# Shaping a minibinder against a NifU N-terminal domain

The target is a bacterial protein containing a NifU N-terminal domain, from a family involved in assembling iron-sulfur clusters.

Target sequence: MDRQLQIQILLDHYERPRHRGALEEADVRMPGGNPGCGDVVTIHLKGAEDHSHIEDVTYEGEGCTISMAAASMILEEVHEKNLTMDEVLRMDYNEMIDKLGRQIVASRPKCATLGLGTLKAAIRKYQKDRRLDAAGVERPDSGDGLVFGEGAEEAARRDRE

Starting binder, a 63-residue minibinder: SQEELERKQEFVLEGLFPIEGEFRARMREIRRQTPDPEERRRLREEARREYREAKRQMLSLLR

The predicted pose of the binder on its target:
């Protein structure tokens, strides 16, 4: 994809975010951030009745152009393709970086992966909560959810190969 | 149009990204040079306010 077109898509998602906002009926609200850079995102996730599909998912946050646009792009893909939670957990951070434009995001891989990383964390908490509910165990308190640039380190290791 | 694509590329690469890079550099400097937690928090909040204003002003040029 042409660099100019990738930047236009990035700017479009930054200016016209898809699925941005709070979700009052969310089952999980997962905060995420990159230490030291100041980007923050919160994923609001509501699971479908089958506990496998996503009924609705939104994000809120403040951050750089890349982190906010990437969150918008991933949530658009989740909604348009009706991805299951397990399909989202299997999404490859490197494919996302390539979609954004590897040269554009090269110095900021943690920005590029923050949204997807936080979404995966929200799904893991959702699935854990459902297992605990089914077993009759009380859920732990919320608030254990900062997501650090997990995907960025994996992507950097692959680039060194 | 090709001119519009070039303007958007310049806006992002020469406008938004430099503002974001300067903010990150400022945040790293505060973290390294400010051992007192309250002063570090105050300086970070000040830097974030300036960053938000710079981005707001830059984005207003796009519209």
């Amino acid at each position: 994809m042409d660099r100019q077109l990738q930047i236009q898509i990035l700017l479009d998602h930054y200016e016209r975010p898809r699925h941005r906002g709070a979700l009052e009926e969310a089952d999980v609200r997962m905060p995420g951030g990159n230490p030291g850079c100041g980007d923050v995102v919160t994923i609001h996730l509501k699971g479908a009745e089958d506990h496998s599909h996503i009924e609705d998912v939104t994000y809120e946050g403040e951050g750089c152009t890349i982190s906010m646009a990437a969150a918008s792009m991933i949530l658009e893909e989740v909604h348009e393709k009706n991805l299951t939670m397990d399909e989202v957990l299997r999404m490859d951070y490197n494919e996302m970086i390539d979609k954004l434009g590897r040269q554009i995001v090269a110095s900021r891989p943690k920005c590029a992966t923050l949204g997807l990383g936080t979404l995966k964390a929200a799904i893991r908490k959702y699935q854990k909560d459902r297992r605990l509910d089914a077993a009759g165990v009380e859920r732990p308190d919320s608030g254990d959810g900062l997501v650090f640039g997990e995907g960025a380190e994996e992507a950097a290791r692959r680039d060194r190969e | 149009s090709q001119e519009e694509l070039e303007r958007k590329q310049e806006f992002v690469l020469e406008g938004l990204f430099p503002i974001e890079g300067e903010f990150r550099a400022r945040m790293r400097e505060i973290r390294r040079q400010t051992p007192d937690p309250e002063e570090r928090r105050r300086l970070r909040e000040e830097a974030r306010r300036e960053y938000r204003e710079a981005k707001r002003q830059m984005l207003s040029l796009l519209r």

The site includes a target helix running through R3, Q4, I7, L11, Y14 and E15. Nearby are loops bearing C37, C64 and R108, strand residues D39 and E62, and the helical residues T65, I66 and I104. The binder meets this surface with two helices.

Every structure and outcome here is computed, and nothing said about binding has been measured. Each round edits the running best and is compared with it.

## The target's cysteine loops and Y14

What happens when the binder's first helix takes Q9→R and R24→H? The pair comes out behind in the prediction. R24 formed a salt bridge with target D39 and lay against C37 and C64, though near the like charge of R108. H24 hydrogen-bonds to D39 and the backbone of C37. Position 9 moves from target Q4 and I7 to Q8 and L11, and binder Q2 and L5 lose their contacts. The loss cannot be assigned to either edit, and neither is kept.

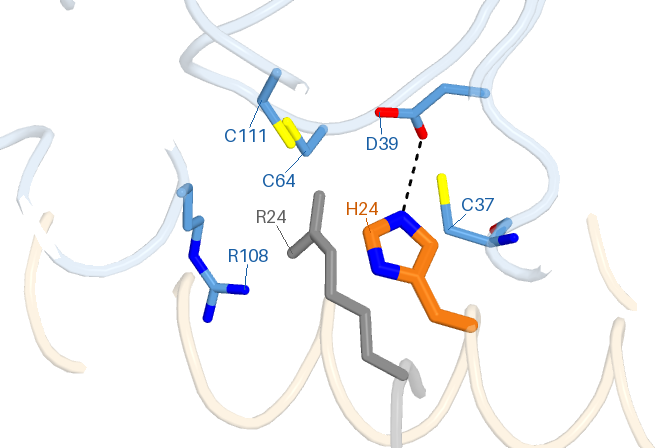
R24→H near target C37, D39 and C64, with the old side chain gray, the new one orange and target residues blue. Each close-up shows one of several predicted models, with close polar atoms joined by dashes; the discussion ignores those that don't recur across predictions.

How do G21→A and R24→W fare in the same helix? They bring a large predicted loss, and the binder can no longer be placed reliably. G21 only grazed target R108, while R24 paired with D39. Tryptophan is bulky and uncharged, so it may crowd the cysteines while giving up the salt bridge, but the alanine could also contribute.

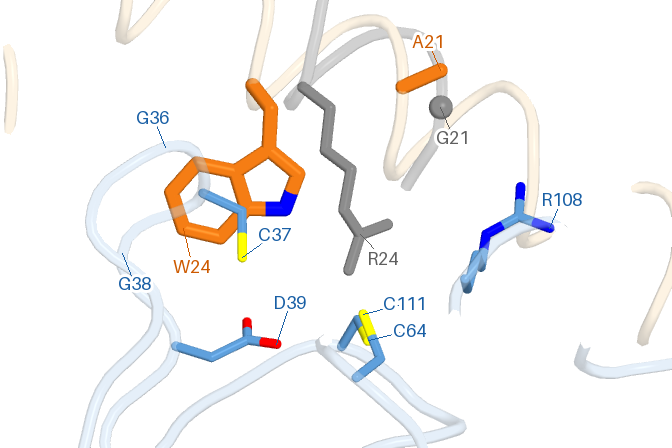
R24→W and G21→A beside target C37, D39, C64 and R108.

What about K55→S, alone, in the second helix? It falls far behind in the prediction, with no dependable bound arrangement. K55 hydrogen-bonded to target Y14. Serine can also form hydrogen bonds, but it is much shorter, which suggests that reach matters here.

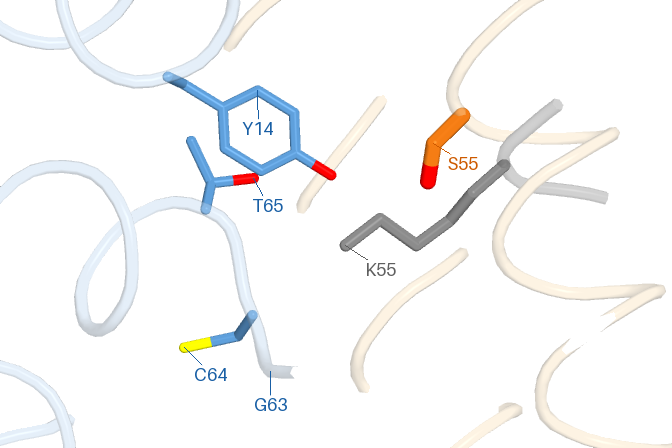
K55→S near target Y14 and T65.

## The binder's first helix and its neighbors

Where do Q9→L and E20→D leave the design? Far behind in the prediction, and without a trustworthy position on the target. Q9 rested on target Q4 and I7. E20 lay against C64, hydrogen-bonded to the side chain and backbone of T65, and formed a salt bridge with R108. Leucine removes a polar group and aspartate shortens the acid's reach, but their effects cannot be separated.

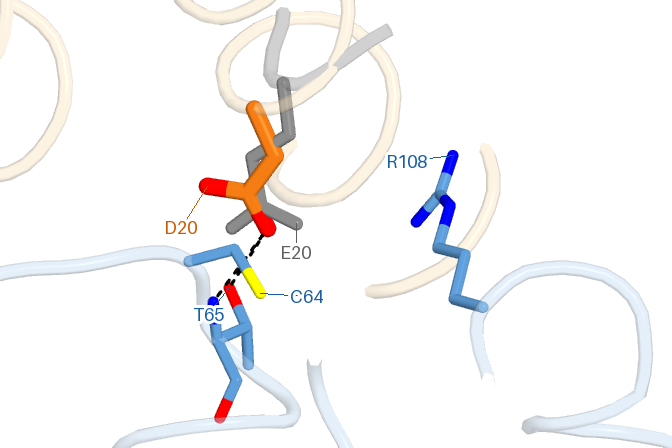
E20→D beside target C64, T65 and R108.

What follows from L13→K in the first helix and R48→H in the second? Again the predicted loss is large and the binder's placement uncertain. L13 leaned on target I7, and R48 only brushed G38 and E62. Lysine might be unwelcome near the positive target R3, though the histidine's share is unknown.

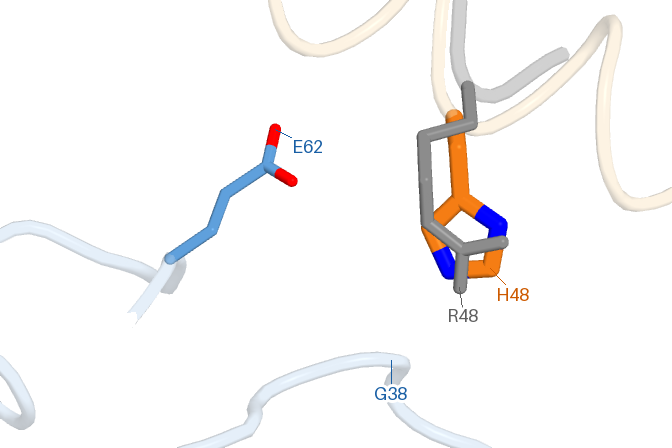
R48→H, laid onto the earlier design's pose, near target G38 and E62.

How does the binder respond to E20→R with Y51→A? It comes out far behind, and the prediction settles on no convincing complex. Arginine reverses the charge that paired with target R108 and removes the acid that engaged T65. Y51, in the second helix, only skimmed target G63 and C64, but losing its ring may leave a gap. Either edit could be responsible.

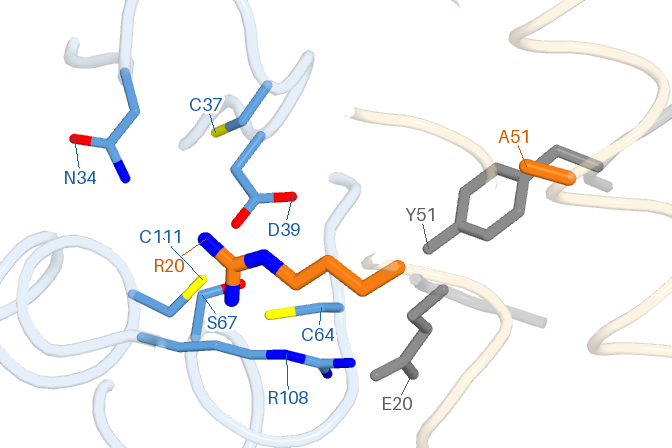
E20→R and Y51→A, laid onto the earlier design's pose, near target C37, C64 and R108.

And E6→V, near the start of the first helix? This is a predicted loss, so the starting design remains the running best. E6 hardly reached target Q4, whereas valine packs against it. However, binder Q2 and L5 let go of Q4, and L5 also leaves Q8, while binder E10 picks up R3 and I7. The first round showed a similar rearrangement, suggesting that this shift at the helix end is unfavorable.

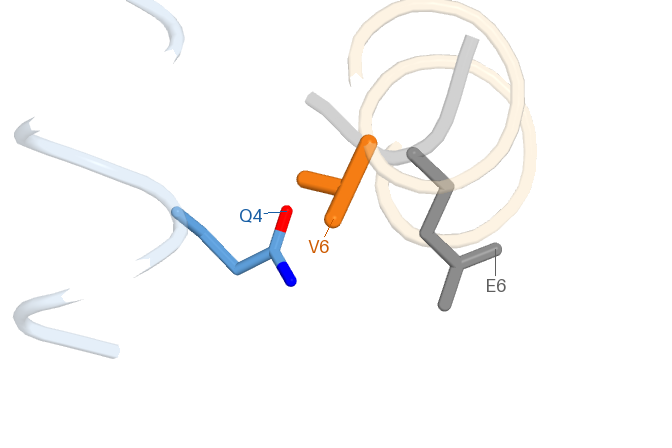
E6→V next to target Q4.

## Around target T65, R108 and D39

What do the adjacent edits E20→D and G21→D do together? They produce a large predicted gain, and both enter the running best. D20 retains the contact with target C64 and the hydrogen bonds to T65, while D21 takes over the salt bridge with R108. Binder Y51 gains a hydrogen bond to the backbone of target G63, although R24 loses D39 and C64, and F17 loses its backbone bond to R108.

E20→D fared badly alongside Q9→L, when position 21 was glycine. A plausible reading is that the shorter acid suits T65 provided a neighbor looks after R108.

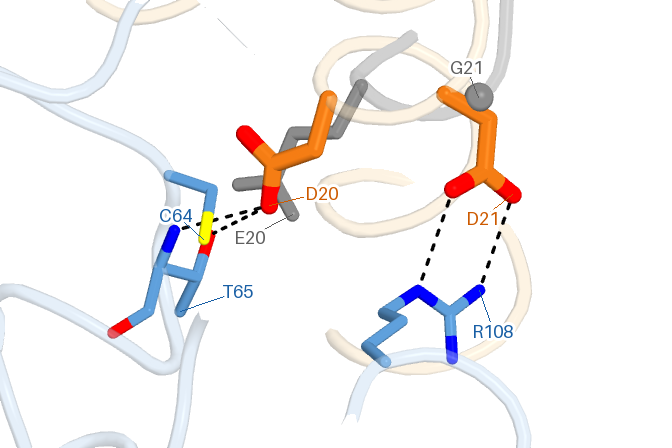
E20→D and G21→D facing target C64, T65 and R108.

What if L16→F is combined with D21→G? The design drops far behind in the prediction, and both edits are discarded. L16 lightly touched target L11, Y14 and T65. F16 settles on L11, but binder F11 loses its own contact there. Glycine gives up the R108 salt bridge and favors helices less than aspartate does. This fits a role for D21, though the new ring may share the blame.

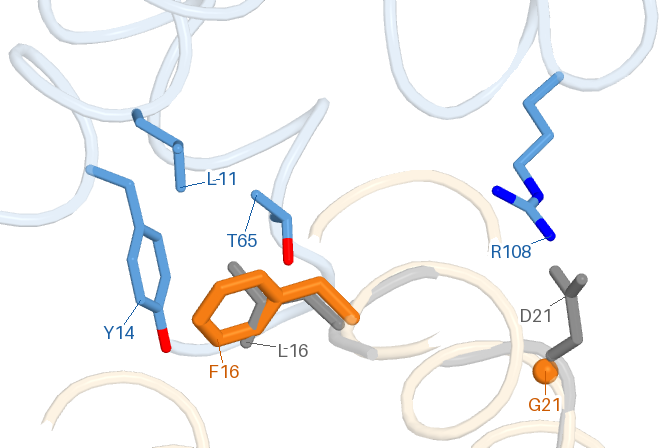
L16→F and D21→G with target L11, Y14, T65 and R108.

How about F17→P in the first helix, with R63→K at the binder's tail? The predicted loss is large, and no reliable complex emerges. F17 nestled among target T65, I66, I104 and R108, and R63 formed a salt bridge with E15. Lysine keeps that positive charge, whereas proline removes the aromatic ring and disrupts helical hydrogen bonding. Proline is the likelier cause, though it is not tested alone.

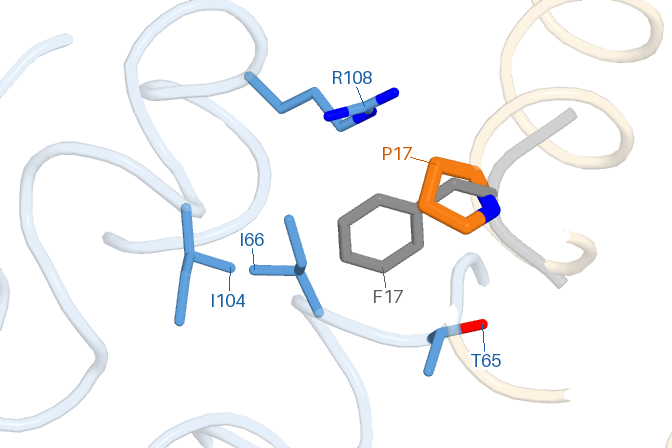
F17→P, laid onto the earlier design's pose, among target T65, I66, I104 and R108.

What does R24→H do by itself on the present running best? It comes out ahead in the prediction and is carried forward. In this background R24 touched target C37 and sat near the positive R108, with no salt bridge to D39. The smaller, mostly neutral histidine fits against C37, C64 and D39 and hydrogen-bonds to D39. Binder M27 also reaches C37, and R28 makes a backbone hydrogen bond with target G36.

Closer packing and less repulsion probably both help. In the first round the same edit came with Q9→R and displaced an intact salt bridge, which may explain the different result.

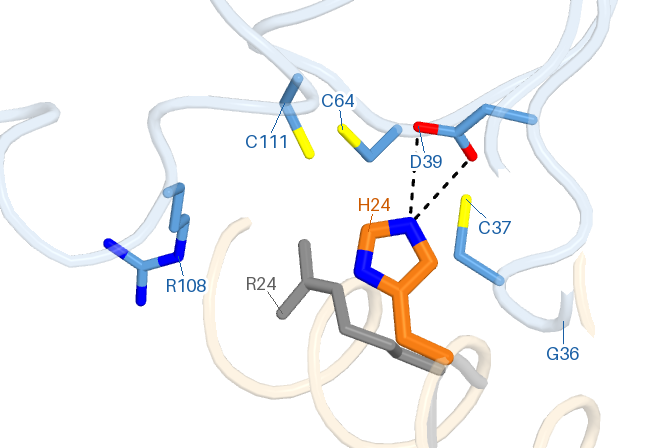
R24→H among target C37, D39, C64 and R108.

## The target's first helix and the rim of the site

What comes of L13→D with Y51→F? The result is a predicted gain, and both edits join the running best. Position 13 trades its packing on target I7 for a salt bridge with R3. Binder F17 now reaches I7, and Q9 hydrogen-bonds to R3. F51 still rests on target G63 without the hydrogen bond that tyrosine made, so the hydroxyl appears dispensable. An acid suiting R3 would agree with the earlier loss involving L13→K, but both rounds carry a second edit.

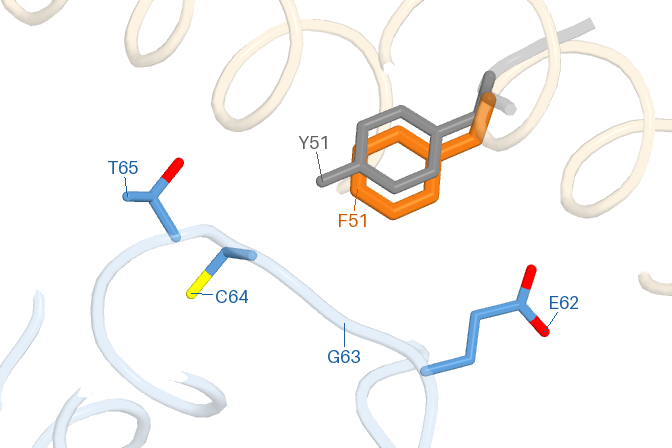
Y51→F beside target E62, G63 and C64.

Where do Q9→E and R48→K land? They come out level in the prediction and are not adopted. E9 turns the hydrogen bond with target R3 into a salt bridge and adds a hydrogen bond to Q4, still packing on Q4 and I7. K48 loses the bond that R48 had by now formed with the backbone of target G38, and only grazes E62. The effects may cancel, or both may be small.

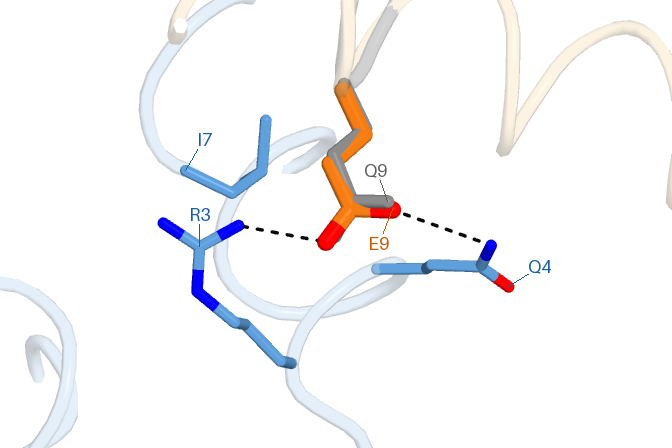
Q9→E near target R3, Q4 and I7.

What does L62→F change at the end of the second helix? The prediction is essentially unmoved, so leucine stays. L62 lay against target L11 and E15, and phenylalanine keeps only L11. Binder L59 picks up E15, and K8 engages target Q8. This edge seems to accommodate either hydrophobic side chain.

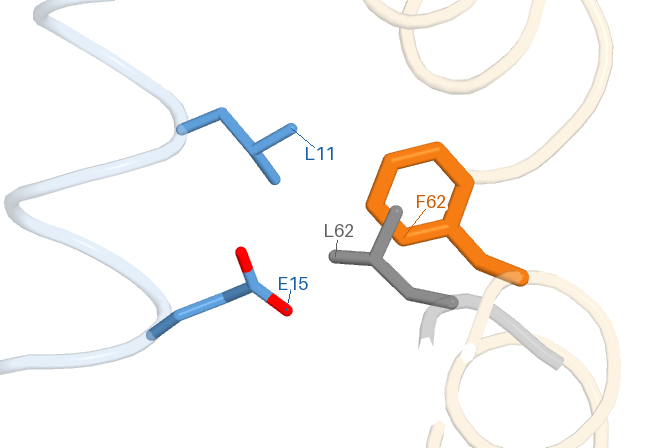
L62→F beside target L11 and E15.

How do E6→N and K8→L play out in the first helix? They bring neither a predicted gain nor a loss, and are left out. N6 hydrogen-bonds to target Q4, which E6 scarcely touched. K8 packed on target L11, but the shorter leucine only skims I7, Q8 and L11. Binder Q9 also loses target I7, and L62 loses E15, so the new bond may be offset by looser packing.

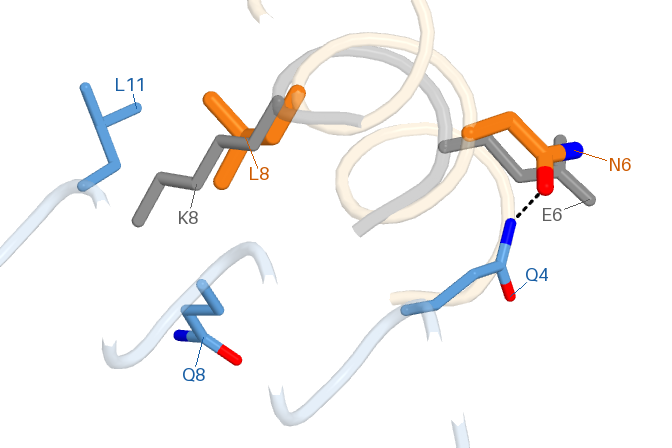
K8→L and E6→N near target Q4, Q8 and L11.

What is the effect of R31→V, farther along that helix? It draws level with the running best in the prediction and is not kept. R31 rested on target P35, while valine just brushes G36. That peripheral contact apparently contributes little.

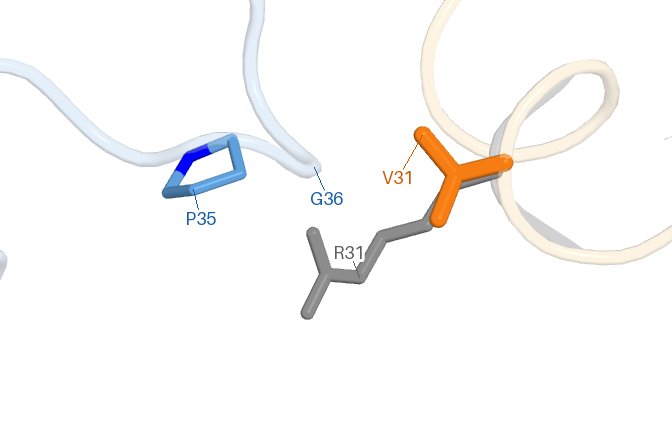
R31→V near target P35 and G36.

## The whole interface

The best design overall carries L13→D, E20→D, G21→D, R24→H and Y51→F. It comes out far ahead of the starting binder in the prediction, with a confidently modelled interface.

Final sequence: SQEELERKQEFVDEGLFPIDDEFHARMREIRRQTPDPEERRRLREEARREFREAKRQMLSLLR

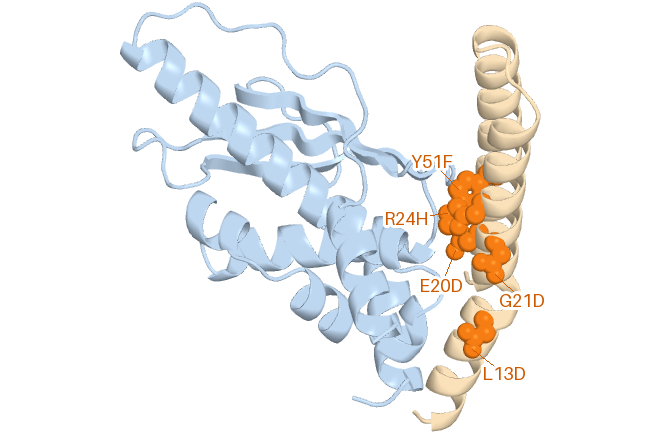
The final complex, with the target pale blue, the binder pale orange and side chains that differ from the start as orange spheres.

So what does this target want? The predictions favor a polar center on the binder's first helix, with a short acid at 20 for target T65, another at 21 for R108, and histidine at 24 among C37, D39 and C64. An acid at 13 suits target R3. The support for histidine includes a single edit, while that for the acids comes from pairs.

Around this center, the favored design keeps F17 against target I7, I66 and I104, and hydrophobic F11, V12 and L62 on target L11. Its second helix supplies an aromatic ring at 51 over target G63, R52 for E62, and the long K55 for Y14 and T65. Some of these, including F11, V12 and R52, are never varied. Positions 31 and 62 tolerate the alternatives tried.

The predictions argue most directly against serine at 55 and valine at 6. With less certainty, since the edits came in pairs, they also discourage positive charge at 13 or 20, proline at 17, tryptophan at 24, and leaving target R108 without an acidic partner.